User: The target is a MOSC domain-containing protein from Clostridiaceae.

Target sequence: MSRVGHIICYSAKGMPGQSMDKVTLLKDLGIEGDYHATGGDRQVTLISQKAKAWMRAKEVPGFCFAKFKENIVVEDLLLEGLPEEGQLVVGEALLQLTPTRKTCYEKYCTLVHEKEVCKLIQEVRFARVKAGGVITVGMEIIVKETSP

Starting binder: GVIYEHEGLRIRMEQTEDVWRATISDGDRTETVELPKDYDDDEPAEVAIMKAAEKLGIPRARVNQALYVTANQ

A model of the two together, with the target as the first chain:
């Protein structure tokens, strides 16, 4: 079942992330207490656990590996295949995936120059908080169908 | 500032009121790159680092490894 595997909050730019057992999602803003919770199209950053495992297994990292900061690691869910306008239900919270994607720094990236597929770029999605609520590690994630 | 060190490569990343400043040393060779504080990029610090590395001819893989190893400590 798709679920919240890990939650990370960043109190300020440049600070290490802090693992959280639970967080509050604030409508139209992001995660309460998170540096990125300023509204806009990047309120919450999601990545799949499979992409995280792939990153950890790489002997030579990509350019983005050191700096990339996620809020929610999702288990048993691949984000690349989700619709551009897809929605994720997590308890009472509703996340709206946005069309904004993570920038790929092709010029500086070893992976691109060796013609490898970068699972970080494929599996990072940003979301807006459409409905707030408390989420906890282990909660089920339900992909909302777009058909009425 | 932040220091990245790995296998003889030393990278210092500084942030002032006006600039992002990256200094890279590889033995006796040193290079510094500054980007304006309002540089329109999601990763200005890392971009400054890579620009400095290019000036010294330091391979991408070596820089990326130094950044990644340090970030995971």
């Amino acid at each position: 079942m798709s679920r919240v595997g890990h939650i990370i909050c960043y109190s300020a730019k440049g600070m290490p992330g802090q693992s959280m057992d639970k967080v509050t999602l604030l409508k139209d803003l992001g995660i309460e207490g998170d540096y990125h919770a300023t509204g806009g199209d990047r309120q919450v950053t999601l990545i799949s656990q499979k992409a995280k495992a792939w990153m950890r297994a790489k002997e030579v990292p990509g350019f983005c590996f050191a700096k990339f900061k996620e809020n929610i690691v999702v288990e048993d869910l691949l984000l690349e295949g989700l619709p551009e306008e897809g929605q994720l239900v997590v308890g009472e919270a509703l996340l709206q995936l946005t069309p904004t994607r993570k920038t790929c720094y092709e010029k500086y990236c070893t992976l691109v120059h060796e013609k490898e597929v970068c699972k970080l770029i494929q599996e990072v999605r940003f979301a807006r908080v459409k409905a707030g609520g408390v989420i906890t590690v282990g909660m089920e994630i339900i992909v909302k169908e777009t058909s009425p | 500032g932040v220091i990245y060190e790995h296998e003889g490569l030393r990278i210092r990343m500084e942030q002032t009121e006006d600039v992002w400043r990256a200094t890279i040393s590889d033995g006796d060779r040193t290079e510094t790159v500054e980007l304006p504080k309002d540089y329109d990029d999601d990763e200005p610090a890392e971009v400054a680092i890579m620009k400095a590395a290019e000036k010294l001819g330091i391979p991408r893989a070596r820089v990326n490894q130094a950044l990644y190893v340090t970030a995971n400590q």

Model: All structures and effects on binding here are computed from a modelled interface, not measured.

User: Would a binder carrying W20Y, E46D and R60A lose its grip on the target?

Model: No, its predicted grip stays about the same. Ala60 keeps Arg60's contact with target Tyr108 but loses the hydrogen bonds to target His113 and the Lys107 backbone. Asp46 adds a salt bridge to target Lys67, which also gains a hydrogen bond from binder Tyr4, while Tyr20 only grazes the target. Gains and losses may cancel.

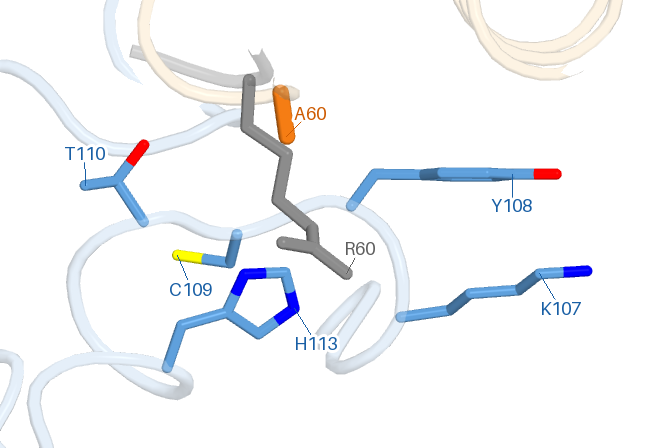
R60A near target Lys107, Tyr108 and His113, with the old side chain gray, the new one orange and target residues blue. Here and below, any dashes link polar atoms that lie close in one sampled model; the text counts only contacts that most of the models share.

User: How does binding shift, if at all, with R60Q alone?

Model: Predicted binding hardly shifts. Gln60, on the binder's second helix, still hydrogen-bonds to the target's Lys107 backbone and rests against Tyr108. The contacts with target His113 disappear, as does binder Glu54's salt bridge to Lys107, so both seem dispensable.

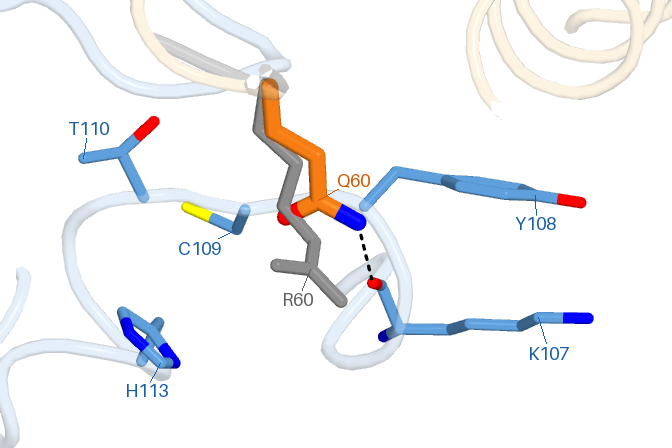
R60Q beside target Lys107, Tyr108 and His113.

User: State how D42E with N64V alters the interaction.

Model: The modelled interaction is diminished, with no reliable placement for the binder. In the parent sequence, loop residue Asp42 pairs with target Arg42, while Asn64 lies against target Gly62 and Phe63 and hydrogen-bonds to Thr110. Glutamate lengthens the acid and valine cannot make that side-chain hydrogen bond, so either could be responsible.

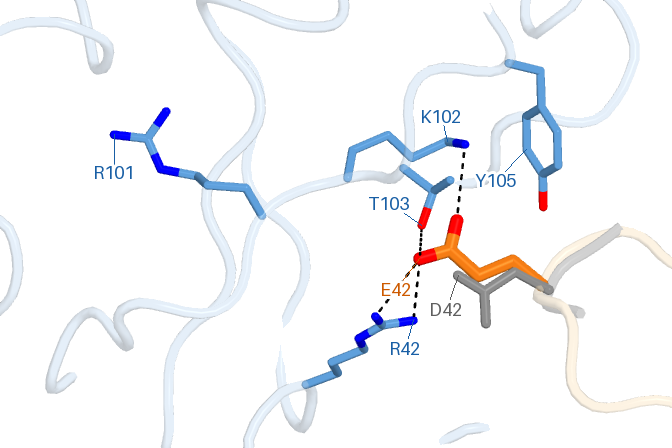
D42E near target Arg42 and Tyr105.

User: Does D40A damage the interface?

Model: No, binding is predicted to hold. Neither Asp40 nor Ala40 in the binder's loop touches the target consistently. Nearby Asp41 and Glu43 lose hydrogen bonds to target Tyr105, and binder Ala61 gains contact with target Thr110, with little net effect.

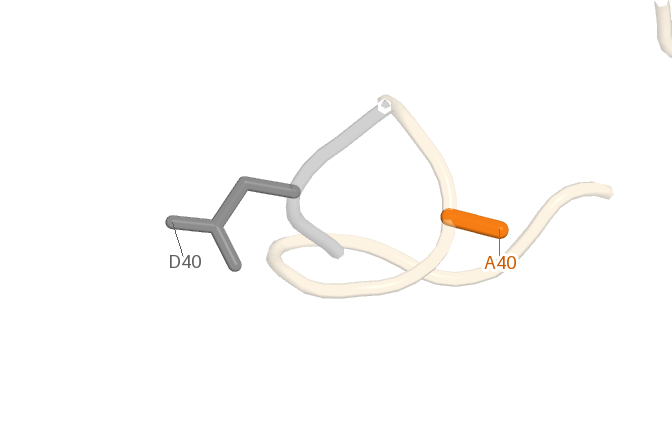
D40A, with the old binder laid onto the new pose and no target residue close enough to draw.

User: Would E46P, V47H and K51R together loosen the grip?

Model: Yes, the predicted grip loosens, and the pose becomes uncertain. All three lie in the binder's first helix, where Glu46 meets target Phe63 and Lys67, Val47 meets Tyr105 and Tyr108, and Lys51 skims Tyr108. Proline could distort the helix, and histidine brings polarity to an aromatic patch, but their effects cannot be separated.

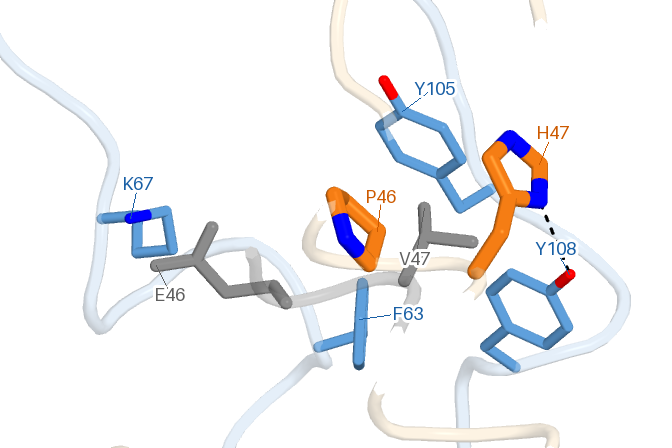
E46P and V47H facing target Phe63, Lys67, Tyr105 and Tyr108.

User: Which way, if any, does binding shift with M50R?

Model: It shifts downward in the prediction, leaving no dependable pose. Met50, in the first helix, packs against target Phe63 and Tyr108. Arginine probably fits poorly because it brings a large, charged group to a hydrophobic contact.

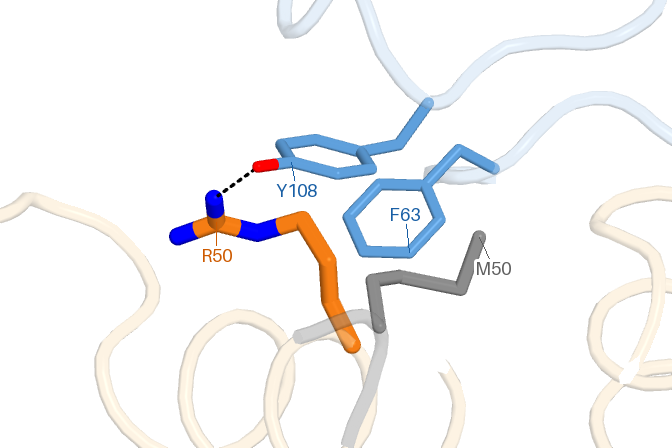
M50R beside target Phe63 and Tyr108.

User: How do V47L and L67I alter the interaction?

Model: The computed interaction is diminished, and the binder's position is unresolved. Val47 sits against target Tyr105 and Tyr108, whereas binder Leu67 only brushes target Ala66. Both mutations stay hydrophobic but change the branching, so shape may matter at one of these sites.

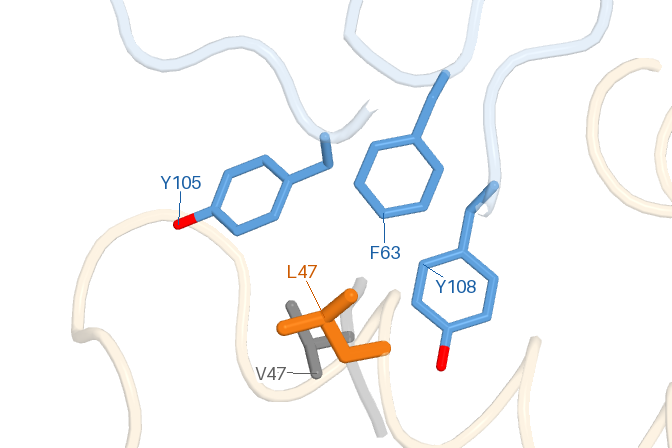
V47L near target Phe63, Tyr105 and Tyr108.

User: Do E46W, M50A and R60Q damage the interface?

Model: No, predicted binding holds. Trp46 keeps Glu46's contacts with target Phe63 and Lys67 and adds Ala66. Ala50 still reaches target Phe63 and Tyr108, while Gln60 retains only Tyr108. A small residue is thus tolerated at binder position 50, though the larger tryptophan may be compensating.

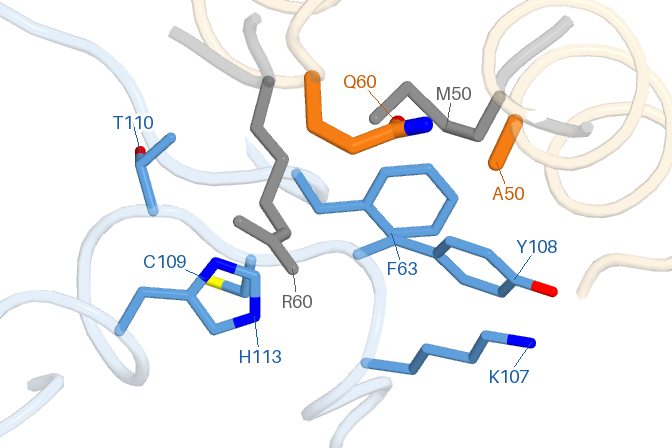
R60Q and M50A near target Phe63, Tyr108 and His113.

User: Would the M50Y variant lose grip?

Model: Yes, its grip is expected to loosen, and no convincing pose emerges. Tyrosine replaces the flexible methionine that lies against target Phe63 and Tyr108. Since arginine also fares poorly while alanine can be accommodated, space there may be limited.

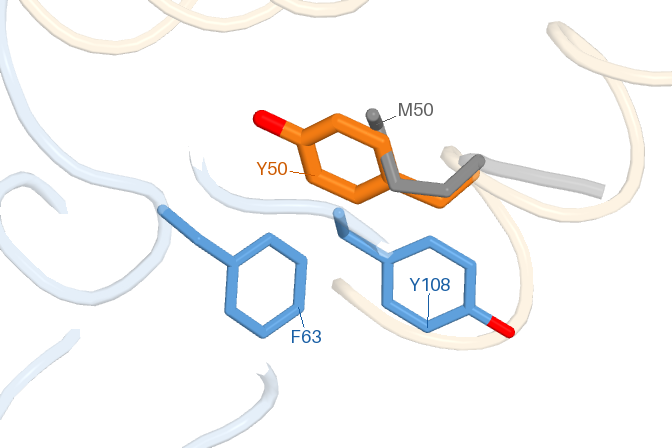
M50Y next to target Phe63 and Tyr108.

User: How does binding respond to M50A, N64Q and Y68H?

Model: Predicted binding shifts downward, without a trustworthy pose. Binder Tyr68 covers target Pro61, Phe65 and Ala66, and histidine offers less hydrophobic surface. Glutamine may overshoot Asn64's hydrogen bond to target Thr110. Ala50, tolerated earlier, now lacks Trp46 beside it, so all three remain suspects.

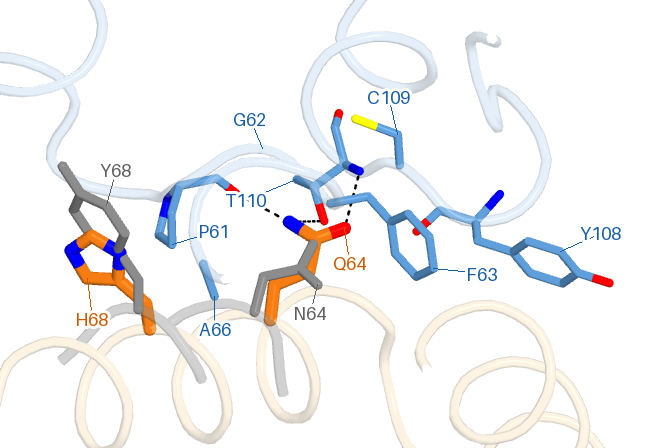
N64Q and Y68H near target Pro61, Phe63, Ala66 and Thr110.

User: State how E43I, E54R and Q65R alter the interaction.

Model: They leave the predicted interaction roughly unaltered, though an uncertain pose makes that call doubtful. In the parent sequence, Glu43 touches target Lys67 and Tyr105, Glu54 pairs with target Lys107, and Gln65 rests on target Pro61. These contacts don't explain why such different side chains cost so little.

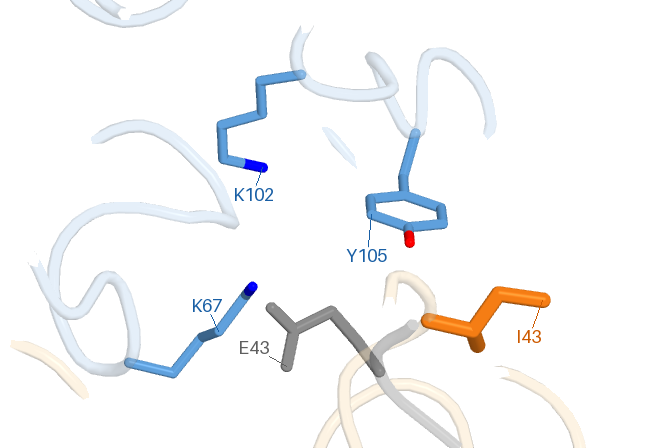
E43I near target Lys67 and Tyr105.

User: Does L67R damage the interface?

Model: No, it is predicted to benefit binding, and this variant becomes the parent sequence. Leu67, in the binder's second helix, only grazes target Ala66. Arg67 packs against Ala66 and Phe63 and hydrogen-bonds to the Phe63 backbone, so its reach and polar tip plausibly supply the gain. Binder Arg60 also picks up target Thr110.

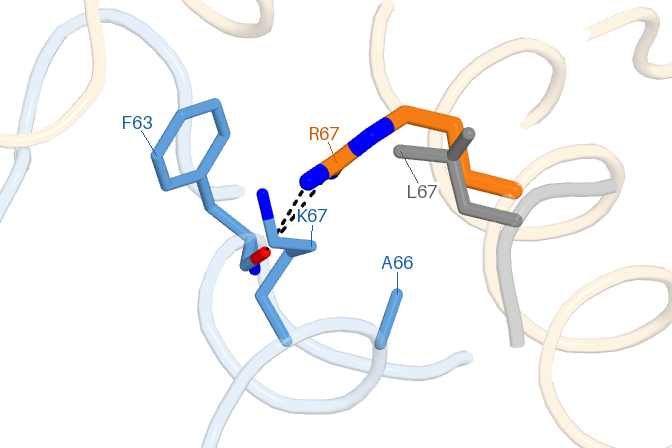
L67R beside target Phe63, Ala66 and Lys67.

User: Would M50R with N64F loosen the grip?

Model: Yes, the predicted grip loosens greatly, and no pose is reliable. Arg50, already unfavorable alone, again disturbs the site against target Phe63 and Tyr108. Binder Asn64 now hydrogen-bonds to the target's Tyr108 backbone, which a phenylalanine side chain cannot do, but its share of the loss is unknown.

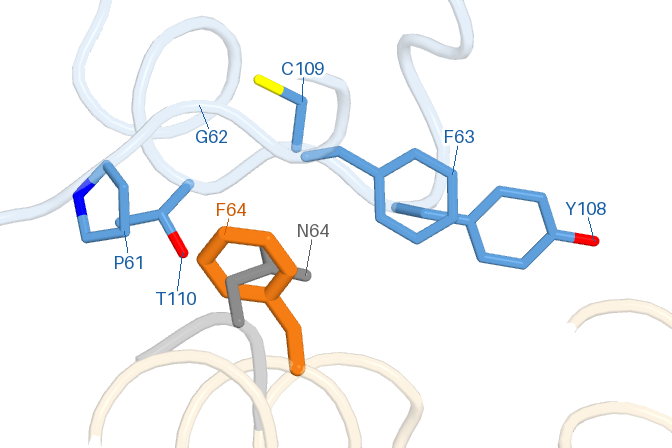
N64F near target Phe63, Tyr108 and Thr110.

User: How does binding shift, if at all, with E46K and E54H?

Model: It shifts sharply downward in the prediction, with the binding mode unresolved. In the current parent sequence, Glu46 and Glu54 form salt bridges with target Lys67 and Lys107 respectively. Both acids go, and Lys46 may be repelled by Lys67. Repulsion is the likelier cause, since earlier variants manage without either bridge.

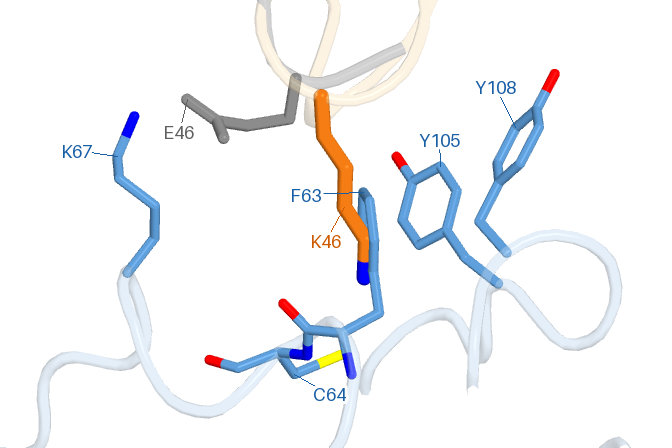
E46K near target Phe63 and Lys67, with the variant laid onto the earlier design's pose.

User: What do E43D, N64E and Y68H do to the interaction?

Model: The modelled interaction is greatly diminished, and the binder has no clear placement. Aspartate shortens Glu43's reach toward target Lys67. Glu64 puts a negative charge where asparagine bonds to the target's Tyr108 backbone, and His68 shrinks the ring covering target Pro61 and Phe65. Any of these could contribute.

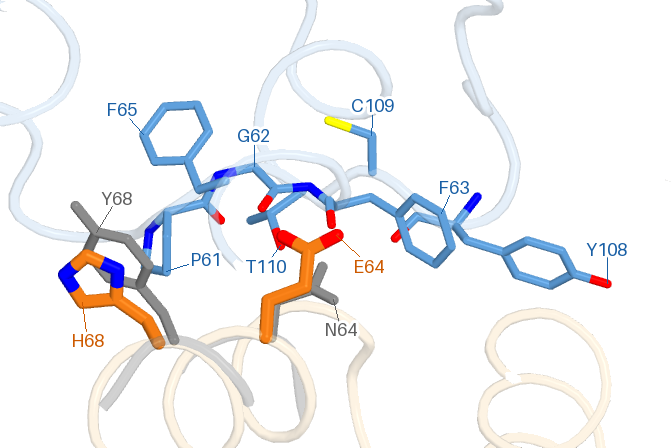
N64E and Y68H near target Pro61, Phe63, Phe65 and Tyr108, with the variant laid onto the earlier design's pose.

User: Do D41E, E46A and Q65R damage the interface?

Model: Yes, predicted binding suffers badly, and the pose is uncertain. The parent's Asp41 hydrogen-bonds to target Tyr105, and Gln65 touches target Pro61. Alanine removes Glu46's salt bridge to target Lys67 and most of the side chain lying against Phe63. That may matter, though no variant isolates it.

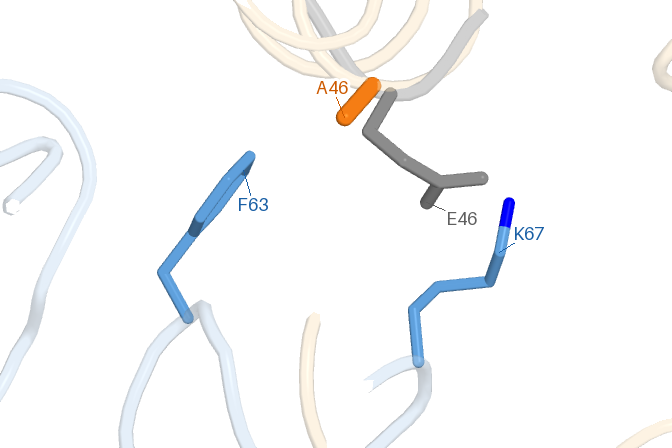
E46A near target Phe63 and Lys67, with the variant laid onto the earlier design's pose.

User: Would a variant with E43M, V47I and R60Q lose grip?

Model: No, its predicted grip tightens greatly, making it the new parent sequence. Met43 gives up Glu43's salt bridge but packs against target Phe63, Cys64, Lys67 and Tyr105. Ile47 keeps valine's branching and its contacts with target Tyr105 and Tyr108, adding a carbon. Gln60 retains hydrogen bonds to target His113 and the Lys107 backbone.

In the binder's loop, Asp40 takes over Tyr105 from Asp41, and Asp42's backbone bonds to target Lys67. R60Q alone changes little in the starting binder, so better hydrophobic packing at 43 and 47 is a plausible, unproven explanation.

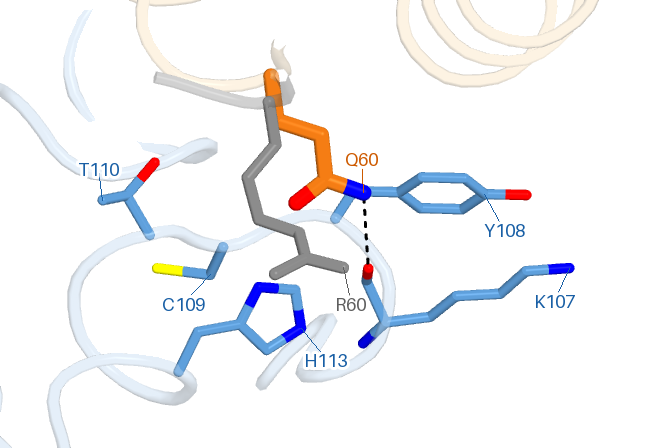
R60Q near target Lys107, Tyr108 and His113.

User: How does binding shift with D42R and I47E?

Model: Predicted binding shifts far downward, with no credible pose. The mutation at binder position 42 replaces the salt bridge to target Arg42 with a like charge. Glu47 puts an acid where isoleucine packs against target Tyr105 and Tyr108. Either mismatch might suffice.

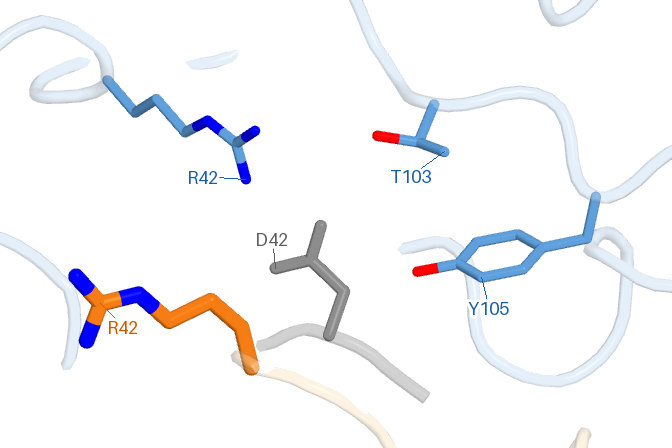
D42R near target Arg42 and Tyr105, with the variant laid onto the earlier design's pose.

User: State how N64H with R67L alters the interaction.

Model: The computed interaction is enhanced, and both mutations are kept. Where binder Asn64 touches only target Phe63, His64 packs against Pro61, Gly62, Phe63, Cys109 and Thr110, and hydrogen-bonds to the Pro61 and Tyr108 backbones. Binder Gln60 also bonds to the Thr110 backbone. Restoring Leu67 sacrifices arginine's hydrogen bond to Phe63, which suggests that histidine's polar ring drives the gain, though it is never tried alone.

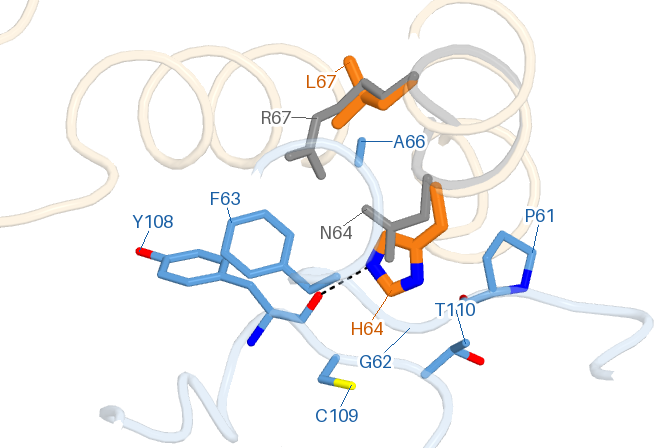
N64H and R67L near target Pro61, Phe63, Ala66, Tyr108 and Thr110.

User: Which design is best overall, and what does this target want?

Model: That last variant, which differs from the start by E43M, V47I, R60Q and N64H. It is predicted to bind far better than the start, with a confidently modelled interface.

Final binder: GVIYEHEGLRIRMEQTEDVWRATISDGDRTETVELPKDYDDDMPAEIAIMKAAEKLGIPQARVHQALYVTANQ

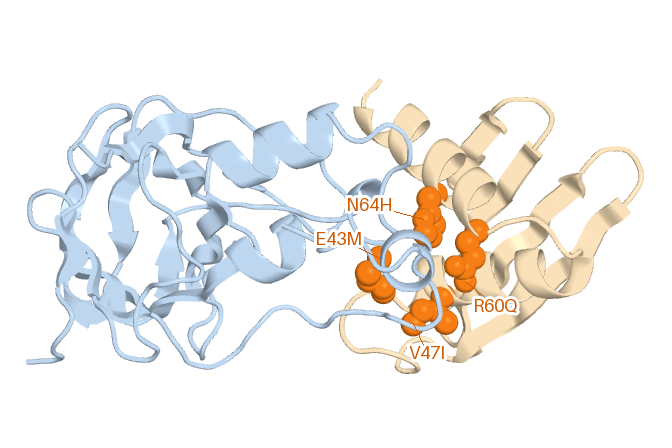
The final complex, with the target pale blue, the binder pale orange and side chains that differ from the start as orange spheres.

The predictions favor hydrophobic side chains against the target's Phe63, Tyr105 and Tyr108, supplied by binder Met43, Ile47 and Met50. They favor His64, whose ring both packs and hydrogen-bonds to the target's backbone, and retain Tyr68 over target Pro61, Phe65 and Ala66. Binder Asp42 and Glu46 complement target Arg42 and Lys67, although position 46 also accepts aspartate or tryptophan in combination. Position 60 is forgiving, and arginine at binder position 67 helps in the starting background but isn't essential.

The clearest things to avoid are arginine and tyrosine at binder position 50. On evidence from combined mutations only, the predictions also disfavor positive charge at 42 or 46, proline or alanine at 46, polar residues or leucine at 47, histidine at 68, and valine, glutamine, phenylalanine or glutamate at 64.